Biochemist: A cysteine sits among tyrosines, leucines and polar side chains at this site on a transposase IS891/IS1136/IS1341 domain-containing protein from Cyanophyceae.

The target reads: MGAYCLEIVYEQPSSSSQEGERYAFIDLGLNNLAAVTSSIPEFQPTLVCGKALKSCNQKYNKTLAKLKSELPSLQKTSKRIQGLTLKRNCQVDYYLHTASKYIIDKLLAHQINLLVIGHNQGWKQNINIGDRNNQSFVNIPHSRLIEQLTYKANLVGIEVKTTNESYTSKCSFLDLESIQKQKSYLGKRIKRGLFRSSSGYFYGADINGSLNIGRKVVGEAAFSGNPIERFVVNPVRVKAYKANSRCNICVQN

The starting minibinder, 67 residues long, reads: MTVEELLREYFEKNGISEKYFDIYYRLLRKHFPEKVDKEEISPESFEKMMNEFEDNFDEFIWEDFEE

Co-folded model of the target and the binder:
């Protein structure tokens, strides 16, 4: 039994100077549960599909609304509703487990030693409000995903930092735009998940956000030595969870 | 080791919340009774069971919604 991941850490030593700082970055979302990017030029940007989580939550919300409509006056819950909620939460937690395991395994395979995760304002306050917004609770518990990523990363010796995601989705990574509120932003989020740089270069909007989360923490020097476009090309979409391998709708290679 | 003991190790290894243990155990017993009801199971047999369980988790949990 022993220390499950301790020996794996010894197999991923820091190399010489430029390879000793191997960083990965995550932007969390709904349609793309996670957008995983890196300052390593050979790292393929990876969009982890969130469709199964959305479908689970939509089915839960429909069933919940039906059961709530059948409640006696003044009663807000029942044992059947509590059981439904627990099973939905179990299924969501399972999806987050398999997604976080996939992500950390990928980071380990690329010898990543630091993971930067973006979070929204007040994400820690939202950890305890899962039940207080019952009419529109369709969100993914990103705080729980961060917990699982952190737990798994620490087991294999990957340091985790979190940062506020303010303005990271609006600022242009390709233009290295200062990450702050701007009077006029250099780039623009376009429909269907695209971002357009000031020069008209189109790339994944979630990839833009993910790289901005990263450069906010590790600095722009981490991307030096390569054309900046290298870090946004050839993204892959994956289904990280193991629910029914026959469903390939989210994988586009 | 028993399935229960190996499942607790699986939860710890993967950081899965303990509040879901009874759901996992019940689903495993429902769908793999020949393995769960044994006095002992090898780690290799447990791993094979968990791989199949994970491949079908959506179907198993959705059936359980209806119960």
């Amino acid at each position: 039994m022993g220390a499950y991941c301790l020996e794996i850490v010894y197999e991923q030593p820091s190399s010489s100077s430029q390879e000793g700082e191997r960083y990965a970055f995550i932007d969390l979302g709904l349609n793309n549960l996670a957008a995983v990017t890196s300052s390593i030029p050979e790292f393929q940007p990876t969009l982890v599909c969130g469709k199964a989580l959305k479908s689970c939550n939509q089915k839960y919300n429909k069933t919940l609304a039906k059961l709530k409509s059948e409640l006696p006056s003044l009663q807000k819950t029942s044992k059947r509703i509590q059981g439904l909620t627990l099973k939905r939460n179990c299924q969501v937690d399972y999806y987050l487990h398999t997604a976080s395991k996939y992500i950390i395994d990928k980071l380990l395979a690329h010898q990543i030693n630091l993971l930067v995760i973006g979070h929204n304002q007040g994400w820690k306050q939202n950890i305890n409000i899962g039940d207080r917004n019952n009419q529109s609770f369709v969100n993914i518990p990103h705080s729980r995903l961060i917990e699982q990523l952190t737990y798994k990363a620490n087991l294999v010796g990957i340091e985790v930092k979190t940062t506020n995601e303010s303005y990271t989705s609006k600022c242009s990574f390709l233009d290295l735009e200062s990450i702050q509120k701007q009077k006029s932003y250099l780039g623009k989020r376009i429909k269907r998940g695209l971002f357009r740089s000031s020069s008209g270069y189109f790339y994944g909007a979630d990839i833009n956000g993910s790289l901005n989360i990263g450069r906010k923490v590790v600095g722009e020097a981490a991307f030096s030595g390569n054309p900046i476009e290298r870090f946004v090309v050839n993204p892959v979409r994956v289904k990280a969870y193991k629910a029914n391998s026959r469903c390939n709708i989210c994988v586009q290679n | 080791m028993t399935v229960e003991e190996l499942l607790r190790e699986y939860f710890e290894k993967n950081g899965i919340s303990e509040k879901y243990f009874d759901i996992y155990y019940r689903l495993l017993r429902k769908h793999f009774p020949e393995k769960v009801d044994k006095e002992e199971i090898s780690p290799e047999s447990f791993e094979k069971m968990m791989n199949e369980f994970e491949d079908n988790f959506d179907e198993f949990i959705w059936e359980d919604f209806e119960e």

How do they meet?

Structural biologist: Every verdict on binding comes from a predicted interface, so structures and outcomes alike are computed, not measured. That cysteine, target C90, lies against the binder's second helix. The fourth helix covers target K87, Q91, Y94 and Y95, while the first helix and following loop reach target H97, R144, Y151 and K152. Each variant is compared with the reference, the best design so far.

Biochemist: What does I16L do?

Structural biologist: This loop isoleucine rests on target H97. Computed binding goes up, making this variant the reference. Leucine touches the same histidine, so the contacts don't explain the gain.

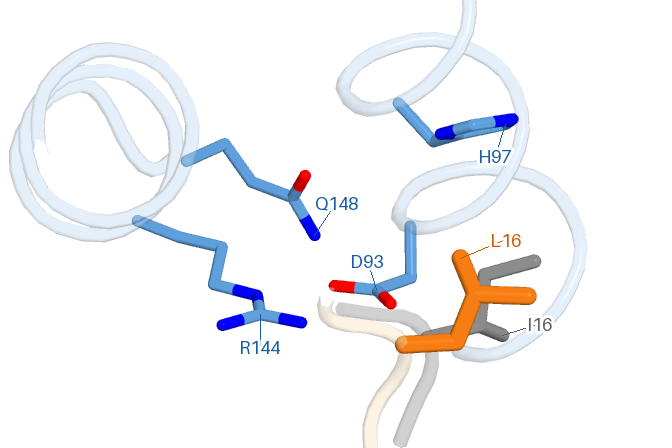
I16L, with the old side chain gray, the new orange, and target D93, H97, R144 and Q148 blue. Each close-up shows one of several predicted models, with close polar atoms joined by dashes; the text goes by what most predictions agree on, which may be fewer bonds.

Biochemist: And F57I, in the fourth helix?

Structural biologist: The phenylalanine lies against target Q91 and Y94. The substitution is strongly disfavored by the calculation. No reliable arrangement emerges, suggesting isoleucine cannot replace the ring's broad surface.

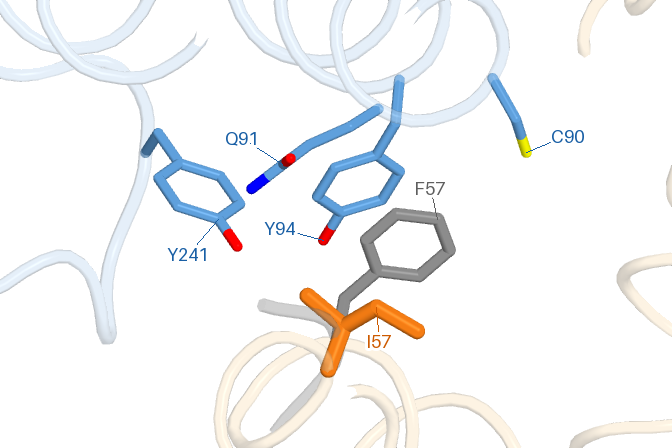
F57I overlaid on the reference pose, with target C90, Q91 and Y94.

Biochemist: What about Y20N, in the second helix?

Structural biologist: The tyrosine spans target L86, N89, C90 and D93, hydrogen-bonding to the N89 backbone. The variant underperforms in silico. Asparagine touches only C90, probably being too short to cover the patch.

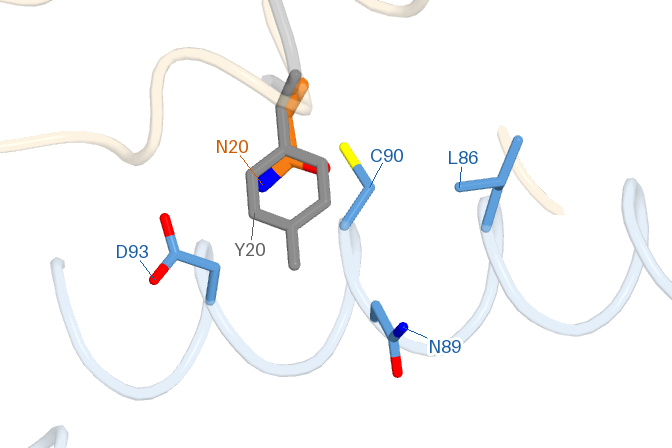
Y20N beside target L86, N89, C90 and D93.

Biochemist: And E12W+Y20I?

Structural biologist: That replaces the same tyrosine and a first-helix glutamate whose backbone hydrogen-bonds to target Y151. Computed binding drops sharply, and the binder has no dependable placement. Losing the tyrosine plausibly contributes, but neither substitution is isolated.

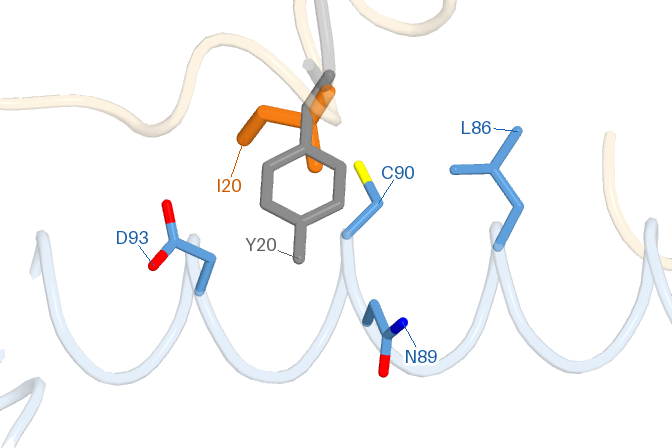
Y20I with target L86, N89, C90 and D93.

Biochemist: How does S17K+F46W fare?

Structural biologist: The loop serine grazes target D93 and R144; the fourth-helix phenylalanine makes no lasting target contact. The pair is expected to enhance affinity and joins the reference. The lysine lies along R144 despite their like charges, binder N14 gains a backbone hydrogen bond to target Q148, and binder W46 stays off the interface. Either substitution could be responsible.

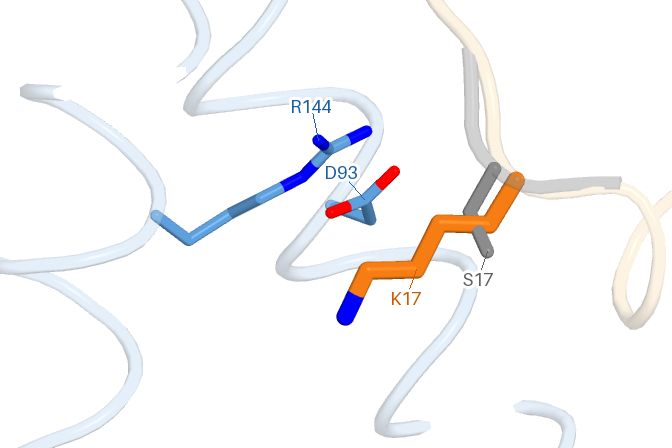
S17K near target D93 and R144.

Biochemist: What happens with F65W?

Structural biologist: This fourth-helix ring touches target L84 and K87. Computed binding is essentially unchanged, so the reference stands. Tryptophan reaches target C56, K59, Y60, L84 and R88 and hydrogen-bonds to Q91, but binder D58 loses its own bond to that glutamine, perhaps offsetting the gains.

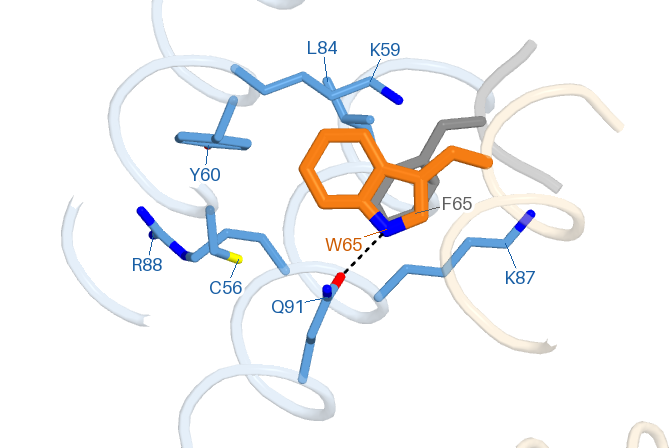
F65W among target C56, K59, Y60, L84, R88 and Q91.

Biochemist: And F57Y?

Structural biologist: That adds a hydroxyl to the ring against target Q91 and Y94. The variant is less likely to bind, by the model. Tyrosine retains only Y94; its polar tip may be awkward to accommodate.

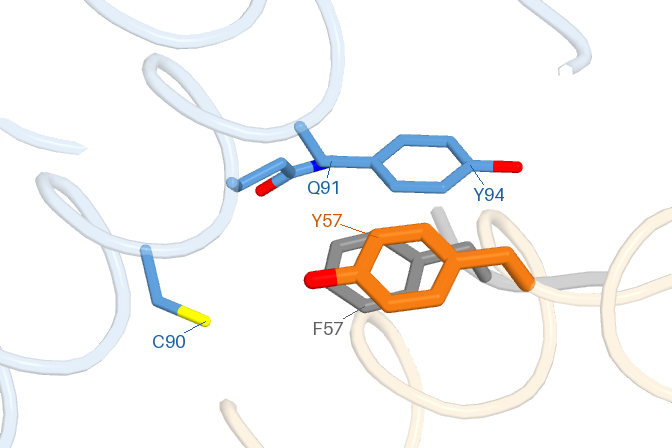
F57Y beside target C90, Q91 and Y94.

Biochemist: What about E54V+W62I?

Structural biologist: In the fourth helix, the glutamate's backbone hydrogen-bonds to target Y94, while the tryptophan contacts target K59 and Y60 and hydrogen-bonds to Q91. The calculation heavily disfavors the pair, giving no convincing complex. Losing the large indole may matter, though the effects cannot be separated.

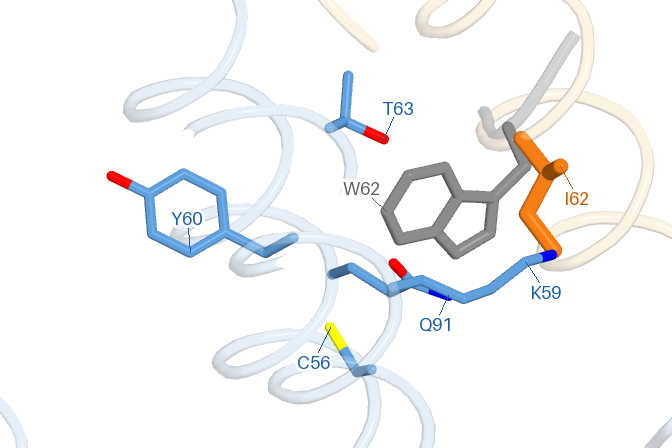
W62I overlaid on the reference pose, with target K59, Y60 and Q91.

Biochemist: And D55E+D58S, on that same helix?

Structural biologist: Binder D55 skims target K242 and A243; binder D58 hydrogen-bonds to target Q91 and Y95 and touches Y241. Computed binding falls steeply. The binder's placement becomes uncertain, leaving the cause unresolved.

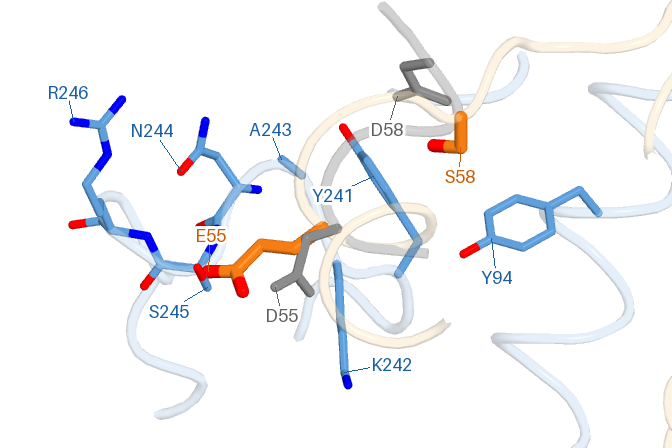
D55E+D58S overlaid on the reference pose, near target Y94, Y241, K242 and A243.

Biochemist: What does D58T do?

Structural biologist: It removes the carboxylate beside target Q91 and Y95. The variant performs about equally in silico and isn't kept. Threonine contacts target N244 instead, suggesting the aspartate's hydrogen bonds are replaceable.

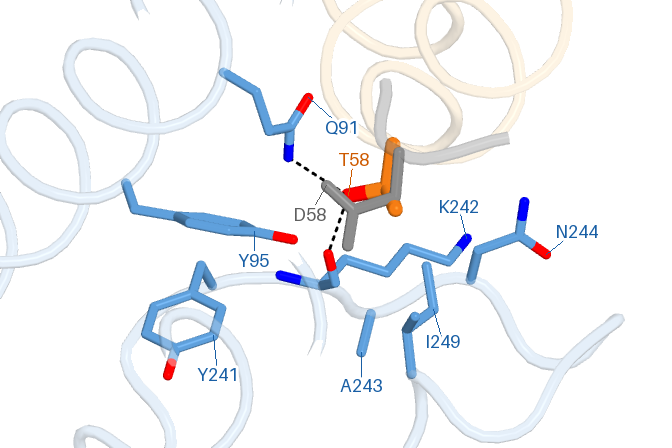
D58T with target Q91, Y95, Y241 and N244.

Biochemist: And K13E, in the first helix?

Structural biologist: The lysine only brushes target Y151 and L155. Reversing its charge is expected to reduce affinity. Glutamate is equally peripheral, and although some distant packing shifts, the local contacts offer no explanation.

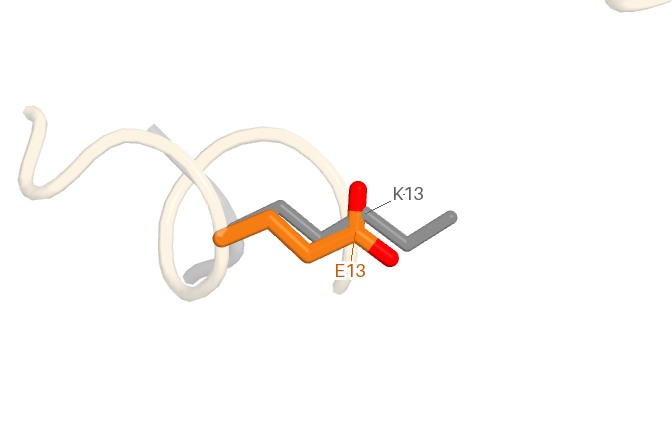
K13E, with no target residue near enough to draw.

Biochemist: How about I61D?

Structural biologist: This fourth-helix isoleucine sits against target K87, C90 and Q91. The variant underperforms badly in silico. Aspartate holds no persistent contact, and neighboring contacts rearrange, probably because a short, charged group is costly to bury here.

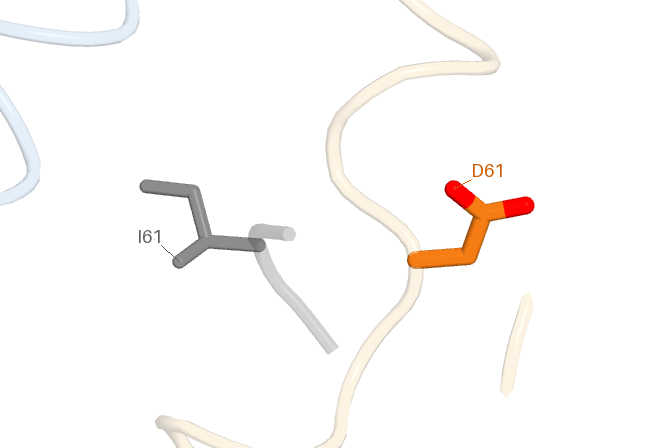
I61D, with the old binder overlaid on the new pose and no target residue near enough to draw.

Biochemist: And Y24W?

Structural biologist: This second-helix tyrosine rests on target C90. The variant is far less likely to bind, by the model. Tryptophan moves to target Y94, and binder E54 loses its backbone hydrogen bond there, suggesting the larger ring intrudes on the fourth helix's space.

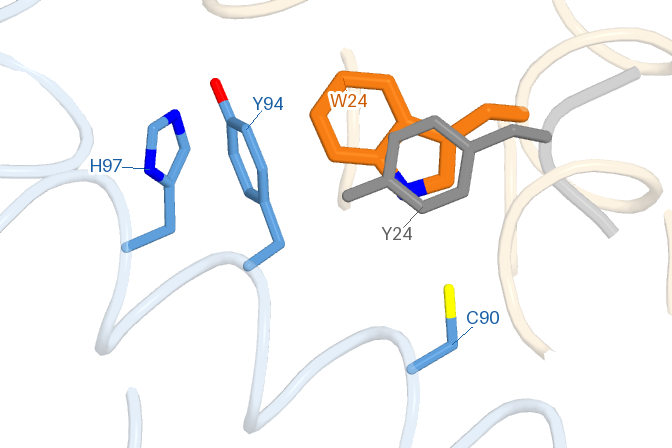
Y24W beside target C90, Y94 and H97.

Biochemist: What about L16F?

Structural biologist: The loop leucine contacts target H97. Computed binding goes down markedly. Phenylalanine adds target Y94, but binder N14 loses its hydrogen bond to target Q148, so the bulk may displace the loop.

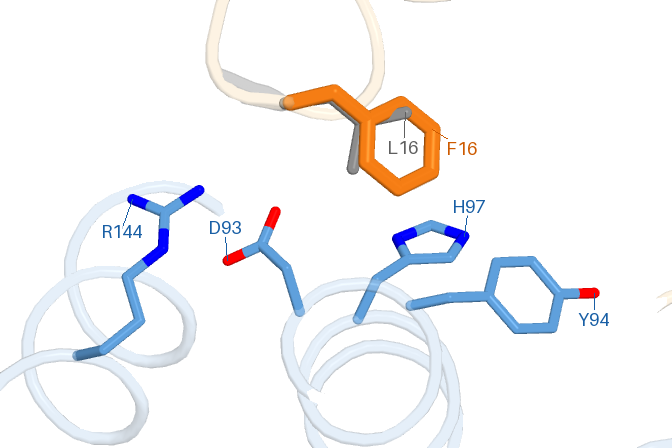
L16F with target D93, Y94, H97 and R144.

Biochemist: And D58P?

Structural biologist: Again this is the aspartate bonded to target Q91 and Y95. Proline is strongly disfavored by the calculation, with no trustworthy docking. Since threonine is tolerated, helix disruption is a likelier cause than the lost side-chain bonds.

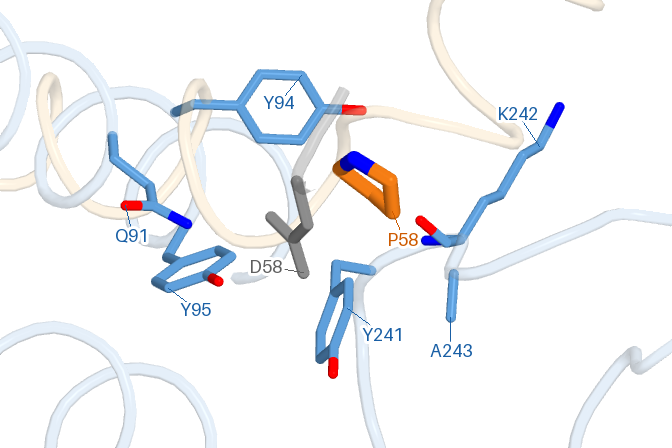
D58P overlaid on the reference pose, with target Q91, Y94, Y95 and Y241.

Biochemist: How does K13L+G15M fare?

Structural biologist: The lysine lightly touches target Y151 and L155; the loop glycine's backbone hydrogen-bonds to target R144 and Q148. The pair is expected to reduce affinity. Leucine stays peripheral, and methionine contacts target E147, Q148 and Y151, but backbone bonds to target Q148 and K152 disappear. The turn may need glycine, though neither substitution is isolated.

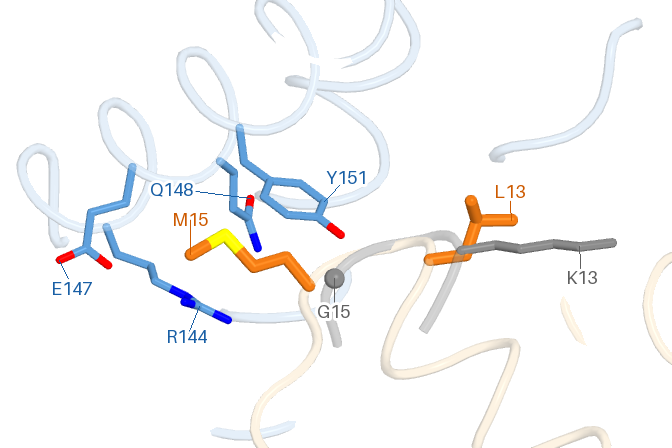
K13L+G15M near target R144, E147, Q148 and Y151.

Biochemist: What about I61Y?

Structural biologist: That replaces the isoleucine against target K87, C90 and Q91. Computed binding plunges, and no credible pose remains. The ring is probably too large for this space.

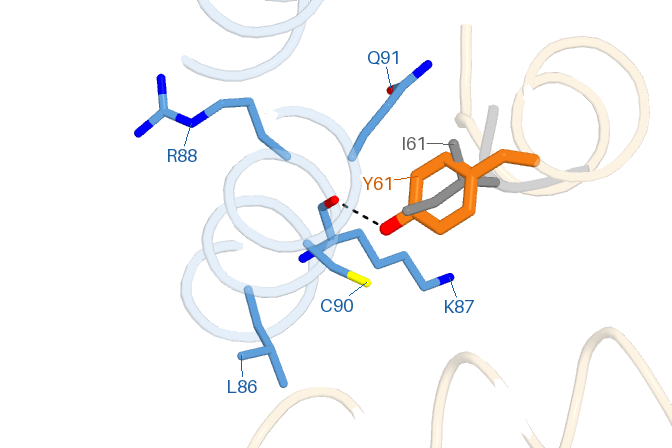
I61Y overlaid on the reference pose, with target K87, C90 and Q91.

Biochemist: And I61L?

Structural biologist: The starting contacts are again target K87, C90 and Q91. This variant outperforms the reference in silico and replaces it. Leucine gives up C90, keeps the others and adds a backbone hydrogen bond to K87. Its different branching may seat the helix better while staying nonpolar.

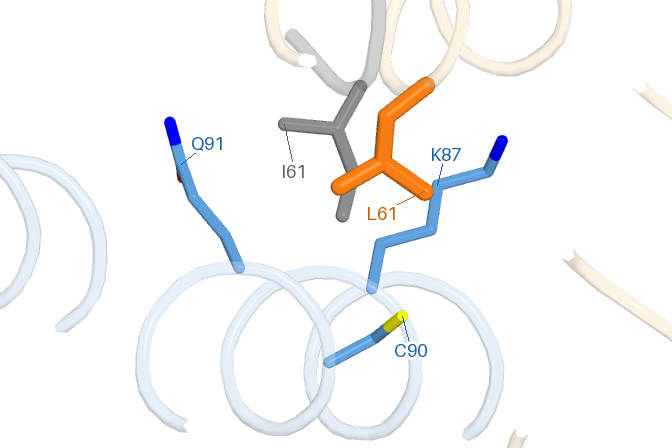
I61L beside target K87, C90 and Q91.

Biochemist: Which design comes out best overall?

Structural biologist: I16L+S17K+F46W+I61L, which the calculation strongly favors over the start and gives a confidently predicted interface.

Its sequence is: MTVEELLREYFEKNGLKEKYFDIYYRLLRKHFPEKVDKEEISPESWEKMMNEFEDNFDEFLWEDFEE

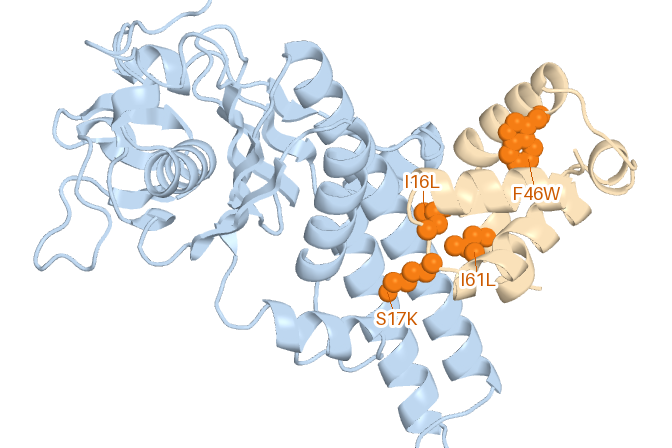
The final complex, with the target pale blue, the binder pale orange and the substituted side chains as orange spheres.

Biochemist: So what does this target want from a binder?

Structural biologist: The predictions favor closely sized side chains along the target helix bearing C90 and Y94: tyrosines at binder positions 20 and 24, phenylalanine at 57 and leucine at 61. Binder W62 also packs broadly, although its contribution is never isolated.

In the binder's loop, they favor leucine at 16 against target H97, and probably glycine at 15 to preserve backbone hydrogen bonds. Binder K17, which ends up in a salt bridge with target D131, is supported only together with W46. Lysine is preferred over glutamate at binder position 13, while 58 tolerates threonine and 65 tryptophan.

They argue against bulkier rings at binder positions 16, 24 and 61, smaller side chains at 20 and 57, a hydroxyl at 57, aspartate at 61 and proline at 58. Touching more of the target does not by itself improve computed binding.